The target was a class I adenylate-forming enzyme family protein from Actinomycetes, possibly a single domain of it.

Target sequence: MGRFDEDGYLYVVDRMKDLIIRGGFNVFPRDVEDALLEHDAVAAAAVVGVPDEKSGEEVVAVVALHPGASAGGEDLVAFAQDRLARYKYPREVRIVEAIPLTSVGKTDRKAVRALVRG

Starting nanobody, numbered sequentially: QVQLQESGGGLVQAGGSLRLSCAASGRTDSLLNVGWFRQAPGKEREFVAAVILIVDRTYNADSVKGRFTISRDNAKNTVSLQMNSLKPEDTAVYYCAATSGDGFIEETIDYWGQGTQVTVSS

In silico complex, binder last:
Amino acid sequence: MGRFDEDGYLYVVDRMKDLIIRGGFNVFPRDVEDALLEHDAVAAAAVVGVPDEKSGEEVVAVVALHPGASAGGEDLVAFAQDRLARYKYPREVRIVEAIPLTSVGKTDRKAVRALVRG
Amino acid sequence: QVQLQESGGGLVQAGGSLRLSCAASGRTDSLLNVGWFRQAPGKEREFVAAVILIVDRTYNADSVKGRFTISRDNAKNTVSLQMNSLKPEDTAVYYCAATSGDGFIEETIDYWGQGTQVTVSS
């Protein structure tokens, strides 16, 4: 967590709106996304919480691969599991052609949640 | 350093209501979650409800969903628990708790209040 000025405060508020509560743990999507982006095949990642009977919410990721790259969802789960605390890693990674974006080019997490549920 | 002080506990008949308050003081600007645990005699302390302070997002244990409402009082730097439709099994010491880190789980709580007794008579 860096130093806060007015812009830093707004950044923290924005991150808190995306916070996933998994079994009582605070999971920030950016931390999980950054871990997935360390994989050679991963071009983009978006992480969201979805309702889960056991944990309240569960961590799920969607990933777009680099052109010509090959990776499976289960391999990416294992990759993240090796790099993240047990409560943070996504229990599912779905490979998609493109991450949904808002009109201003940011990750559209509402659309990502809808995609994962459907 | 953060200090938490609960108030509002007491004796109430089943079906009744109580409102608990938790006043936070000290360096509260780093807190992420504030909320409530409870401990009945002979049982482990269990999660009741929490709020994510900056975005005012709340979540509850299934056992109290629909009956208890956690809210933040902006004017007083307090977090309150409105407890409605109380049952004898809600009898417990209620603890205000706060964390700046990994989650709102007993093991990750940074600050605890002293607790306030709630007793629900049949």

All structures and binding outcomes here were computed, and none was measured in an assay.

The first step combined L32I in the binder's CDR1 with D110T in CDR3. Leu32 had packed against target Met16, while Asp110 had no steady contact. There was reason to expect stronger binding from the pair, and the variant became the current lead. Ile32 still touched Met16 and Thr110 formed no lasting contact, so the contacts did not explain the gain.

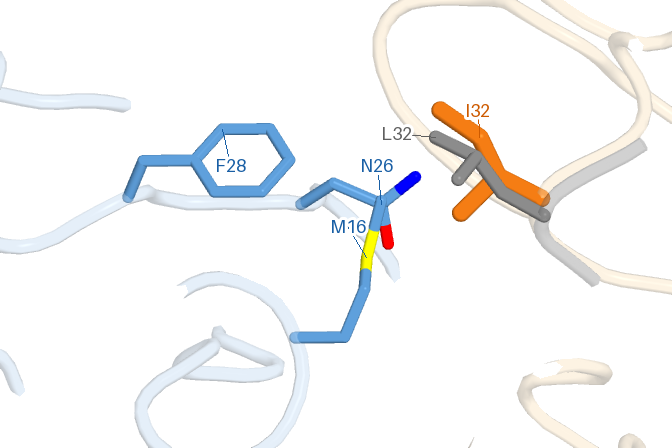
L32I near target Met16, Asn26 and Phe28, with the old side chain gray, the new one orange and target residues blue. The close-ups each come from a single predicted structure, whose polar contacts are dashed; the text counts only contacts that most of the models share.

Next came D29S, R57W and I105V. Binder Asp29 had touched target Met1 and Gly2, and Ile105 had rested on Gly24 and Phe25. Arg57, in CDR2, had hydrogen-bonded to the target's Leu19 backbone and formed a salt bridge with its Glu57. Swapped into the current lead, the mutations severely impaired predicted binding, leaving no reliable pose. Tryptophan cannot form that salt bridge, a plausible cause, though the other mutations may have contributed.

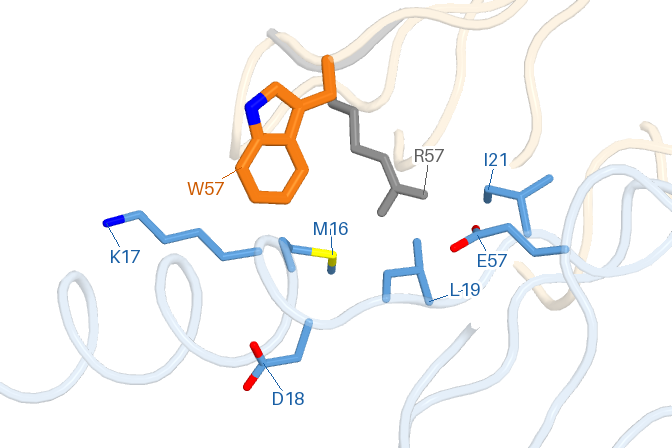
R57W overlaid on the lead's pose, near target Leu19 and Glu57.

I32V, D102S and I105V followed. Binder Ile32 had packed on Met16, and Ile105 on Gly24 and Phe25. Asp102, in CDR3, had paired backbones with target Asn26, and had both packed against and hydrogen-bonded to Tyr87. Applied together, the mutations strongly disfavored binding in the model, and the nanobody could not be placed with confidence. All three side chains shrank, perhaps leaving the interface underfilled.

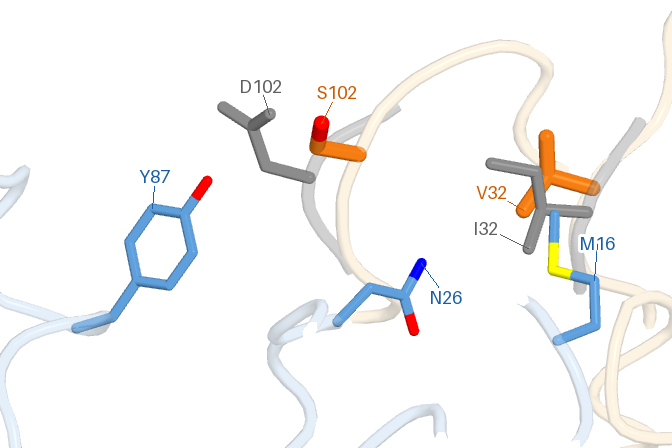
D102S and I32V overlaid on the lead's pose, near target Met16, Asn26 and Tyr87.

I32H alone replaced the binder's aliphatic contact with target Met16. The mutation was expected to make binding much weaker, and no dependable complex emerged. A polar, flat imidazole probably suited the methionine less well than leucine or isoleucine had.

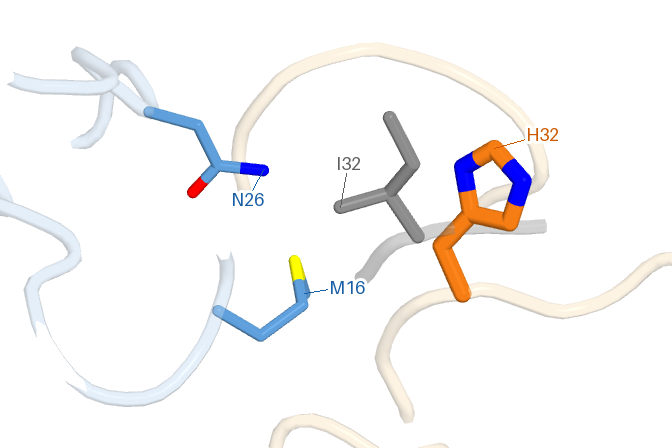
I32H beside target Met16 and Asn26.

N33Q lengthened a CDR1 side chain that had hydrogen-bonded to target Asn26. Swapped in, it boosted predicted binding and was carried forward. Gln33 kept the same partner, so no new contact explained the gain. Its extra methylene may have let the amide meet Asn26 at a better angle.

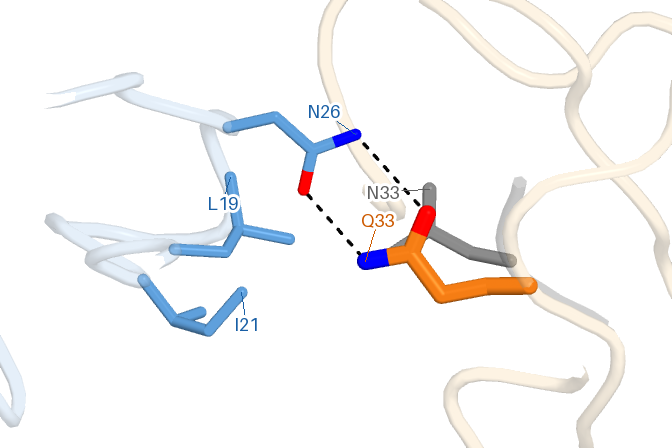
N33Q with target Leu19, Ile21 and Asn26.

G101H added a side chain to a CDR3 glycine whose backbone had hydrogen-bonded to target Asn26. Applied to the current lead, it heavily disfavored modelled binding, and the pose became uncertain. The loop may have needed a backbone shape, or a tight internal fit, that glycine allowed and histidine did not.

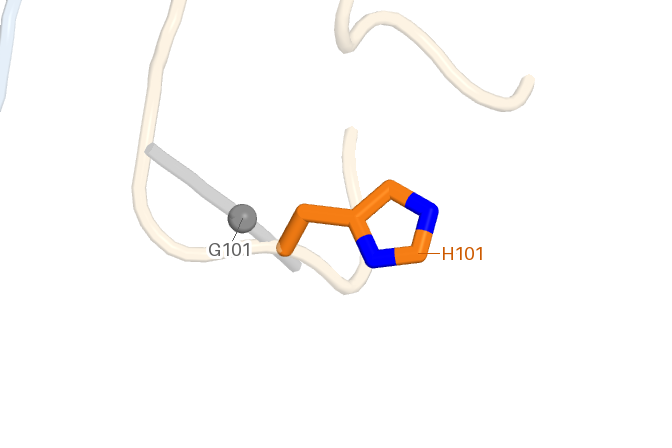
G101H, with no target residue close enough to be drawn.

The next step paired D102E with G103R. Binder Asp102 had engaged target Asn26 and Tyr87, while Gly103 had only grazed Gly24, Phe25 and Asn26. There was reason to expect far weaker binding, with no convincing placement. A longer acid or a bulky arginine could have disturbed the loop's backbone pairing, and this step could not separate the two.

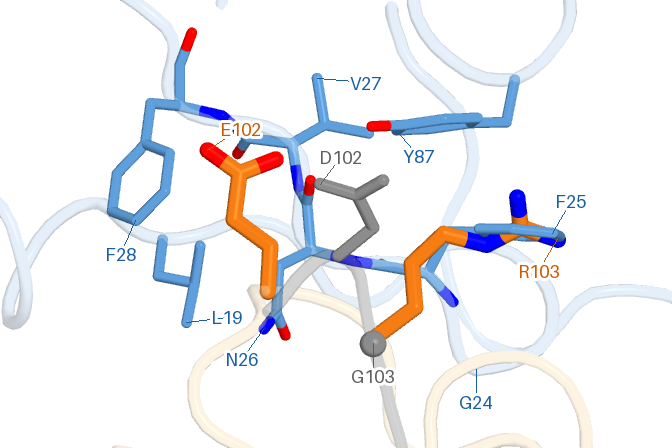
D102E and G103R overlaid on the lead's pose, near target Gly24, Phe25, Asn26 and Tyr87.

R57S, Y59E and D102N were tried together. Binder Arg57 had held target Leu19 and Glu57, Tyr59 had packed on Ile21, and Asp102 had contacted Asn26 and Tyr87. In the current lead, these changes badly impaired computed binding, and no trustworthy pose remained. Losing the salt bridge, putting a charge beside nonpolar Ile21 and neutralizing Asp102 were all possible causes.

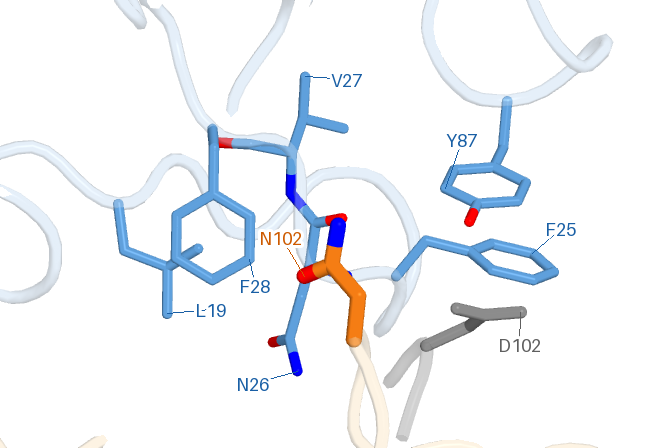
D102N overlaid on the lead's pose, near target Asn26 and Tyr87.

I54W and I105W enlarged two hydrophobic binder residues. Ile54, in CDR2, had lain against the target helix at Val12, Val13 and Met16, and Ile105 against Gly24 and Phe25. The pair was predicted to disfavor binding sharply, and the complex was not modelled with confidence. One or both indoles may have been too large for the available space.

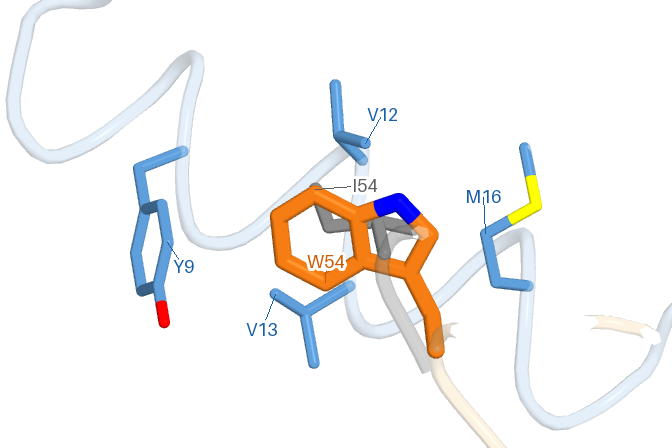
I54W beside target Tyr9, Val12, Val13 and Met16.

I52F in CDR2 came with T108L in CDR3. Ile52 had packed on target Leu19, and Thr108 had merely brushed Phe25. The expectation was much weaker binding. Phe52 reached Met16, Leu19, Ile21 and Asn26, Leu108 packed on Phe25, and Arg57 gained packing on Leu19 and a hydrogen bond to the Met16 backbone. However, binder Ile54 lost Val13 and Met16, and Gly101 lost its bond to Asn26. The new ring may have wedged its neighbors away from the target.

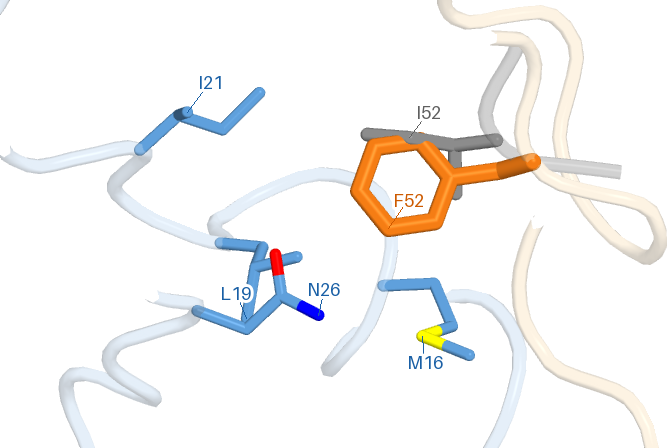
I52F among target Met16, Leu19, Ile21 and Asn26.

V55K placed a charge at a CDR2 position that had packed on target Met16. Swapped into the current lead, it greatly impaired predicted binding, leaving the binding mode unresolved. Lysine probably fitted this nonpolar contact poorly, and nearby target Lys17 may have repelled it.

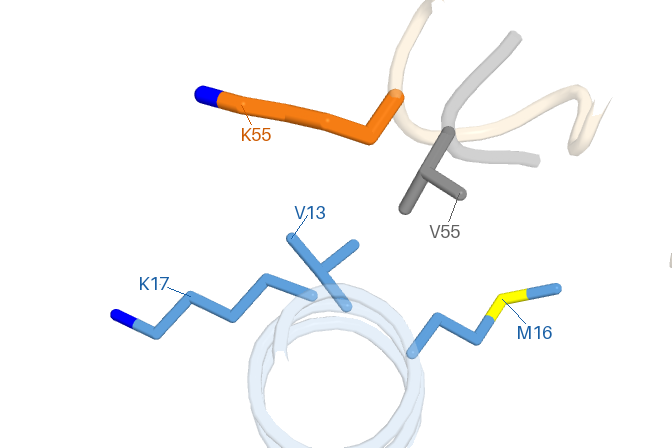
V55K beside target Val13, Met16 and Lys17.

Y59I exchanged the CDR2 ring resting on target Ile21 for a branched aliphatic side chain. Applied to the current lead, it disfavored binding in the prediction. Ile59 still packed on Ile21, so the contacts gave no clear explanation, though tyrosine's broad face may have covered that residue better.

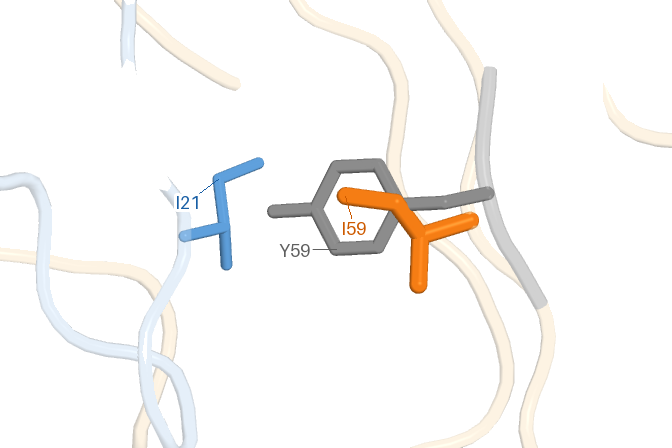
Y59I against target Ile21.

F104A and E106F both altered CDR3. Phe104 had paired its backbone with target Gly24, and Glu106 had no persistent contact. There was reason to expect much weaker binding, and no credible pose was found. Alanine can make the same backbone bond, so the phenylalanine ring may have supported the loop, or the new ring at 106 may have reshaped it.

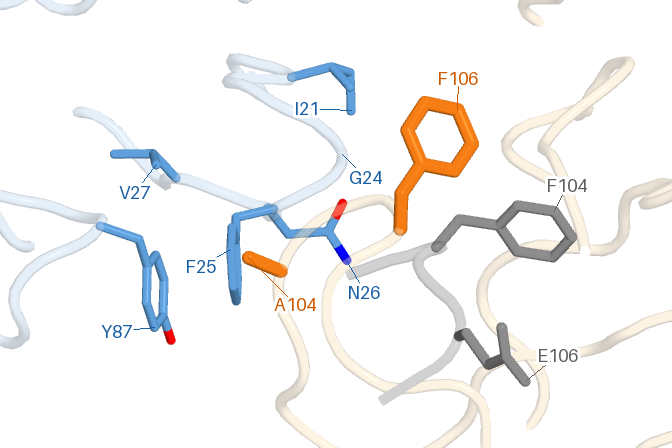
E106F and F104A overlaid on the lead's pose, near target Gly24, Phe25 and Asn26.

I52P, Y59L and G101S changed binder residues that had contacted target Leu19, Ile21 and Asn26, respectively. Swapped in together, they severely impaired modelled binding, with no settled orientation. Proline could have distorted CDR2, but the other two mutations hit positions already shown to be sensitive, so the cause stayed open.

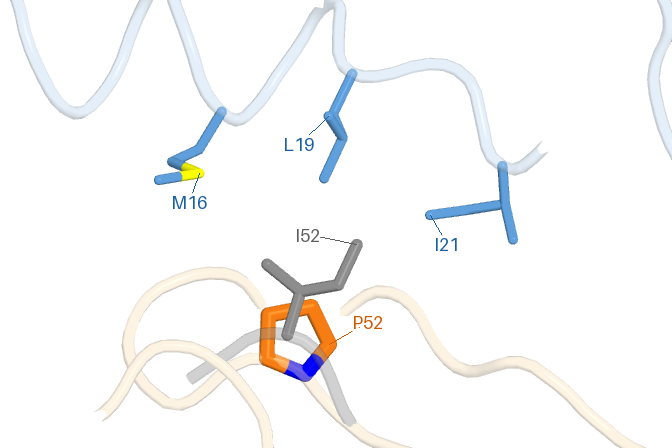
I52P overlaid on the lead's pose, near target Met16, Leu19 and Ile21.

G101L tested an aliphatic side chain at the binder glycine that bonded to target Asn26. Applied alone, it strongly disfavored predicted binding, and the pose was unreliable. Since polar histidine and nonpolar leucine had fared alike, the likely problem was having a side chain here at all.

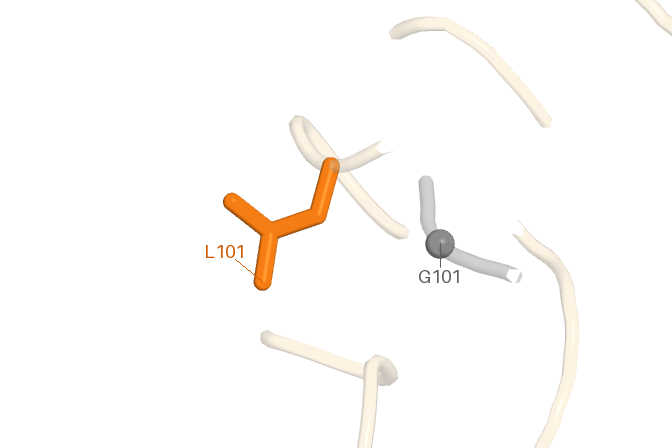
G101L, with no target residue near enough to be shown.

D102E was then tried by itself, extending the binder acid that contacted target Asn26 and Tyr87. Binding was expected to be neither stronger nor weaker, and the current lead kept Asp102. Glu102 retained the backbone pairing with Asn26 and the packing on Tyr87, but lost the hydrogen bond to Tyr87. That bond therefore seemed dispensable, and G103R became the likelier cause of the earlier double mutant's decline.

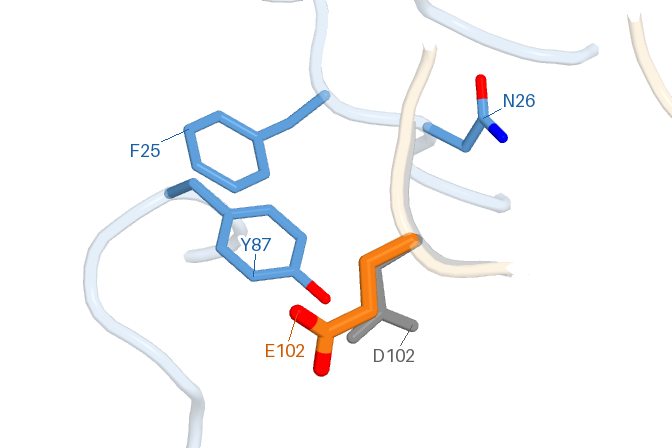
D102E with target Phe25, Asn26 and Tyr87.

I52V, I54F and T108L were combined next. Binder Ile52 had touched target Leu19, Ile54 had packed on Val12, Val13 and Met16, and Thr108 had only skimmed Phe25. Swapped into the current lead, the three boosted predicted binding and were kept. Val52 contacted Met16 and Leu19, Phe54 packed on Phe4, Val12 and Met16, and Leu108 settled on Phe25. Binder Ile32 also gained Phe28, and Arg57 gained Ile21. A smaller residue at 52 with a ring at 54 may have fitted the hydrophobic surface better, although no mutation was isolated. Because T108L was tolerated here, I52F was the likelier liability in their earlier pairing.

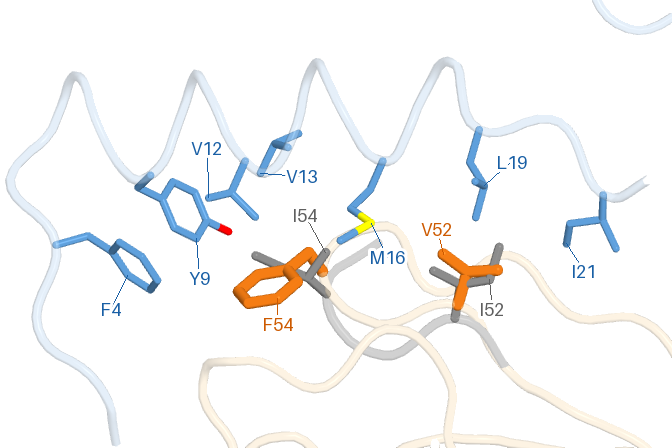
I54F and I52V near target Phe4, Val12, Met16 and Leu19.

This variant was the best overall, carrying L32I, N33Q, I52V, I54F, T108L and D110T. Its interface was confidently modelled, and its predicted binding was far better than that of the starting design.

Final nanobody: QVQLQESGGGLVQAGGSLRLSCAASGRTDSLIQVGWFRQAPGKEREFVAAVVLFVDRTYNADSVKGRFTISRDNAKNTVSLQMNSLKPEDTAVYYCAATSGDGFIEELITYWGQGTQVTVSS

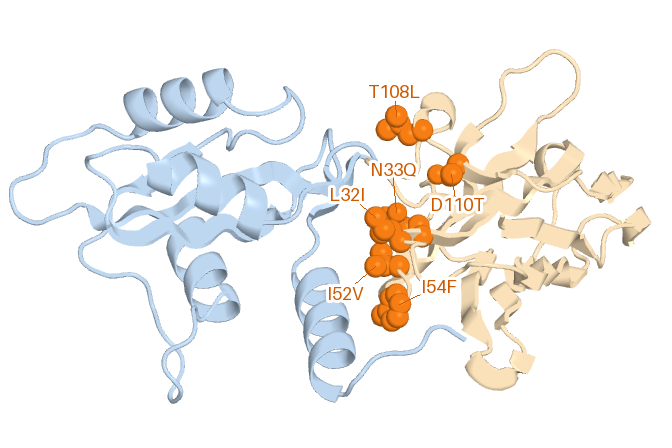
The final complex, with the target pale blue, the binder pale orange and side chains that differ from the start as orange spheres.

The predictions favored a binder that covered the target's hydrophobic surface around Met16 with closely sized nonpolar side chains. These were isoleucine at binder position 32, valines at 52 and 55, and phenylalanine at 54, which reached target Phe4. Tyrosine at 59 was preferred over isoleucine against Ile21. Arginine at 57 supplied a salt bridge to target Glu57 and a hydrogen bond to the Leu19 backbone, though it was never replaced on its own.

Along the target's Gly24 to Asn26 stretch, the predictions favored glutamine at binder position 33 and a CDR3 that bonded through its backbone at 101, 102 and 104. That loop did best with glycine at 101 and accepted either aspartate or glutamate at 102 against Tyr87, while Ile105 and Leu108 covered target Phe25.

The clearest things to avoid were histidine at 32, lysine at 55 and a side chain at 101. Less certainly, because they were tested only in combinations, the predictions also argued against phenylalanine or proline at 52, arginine at 103, tryptophan at 54 or 105, and the loss of Arg57 or Phe104.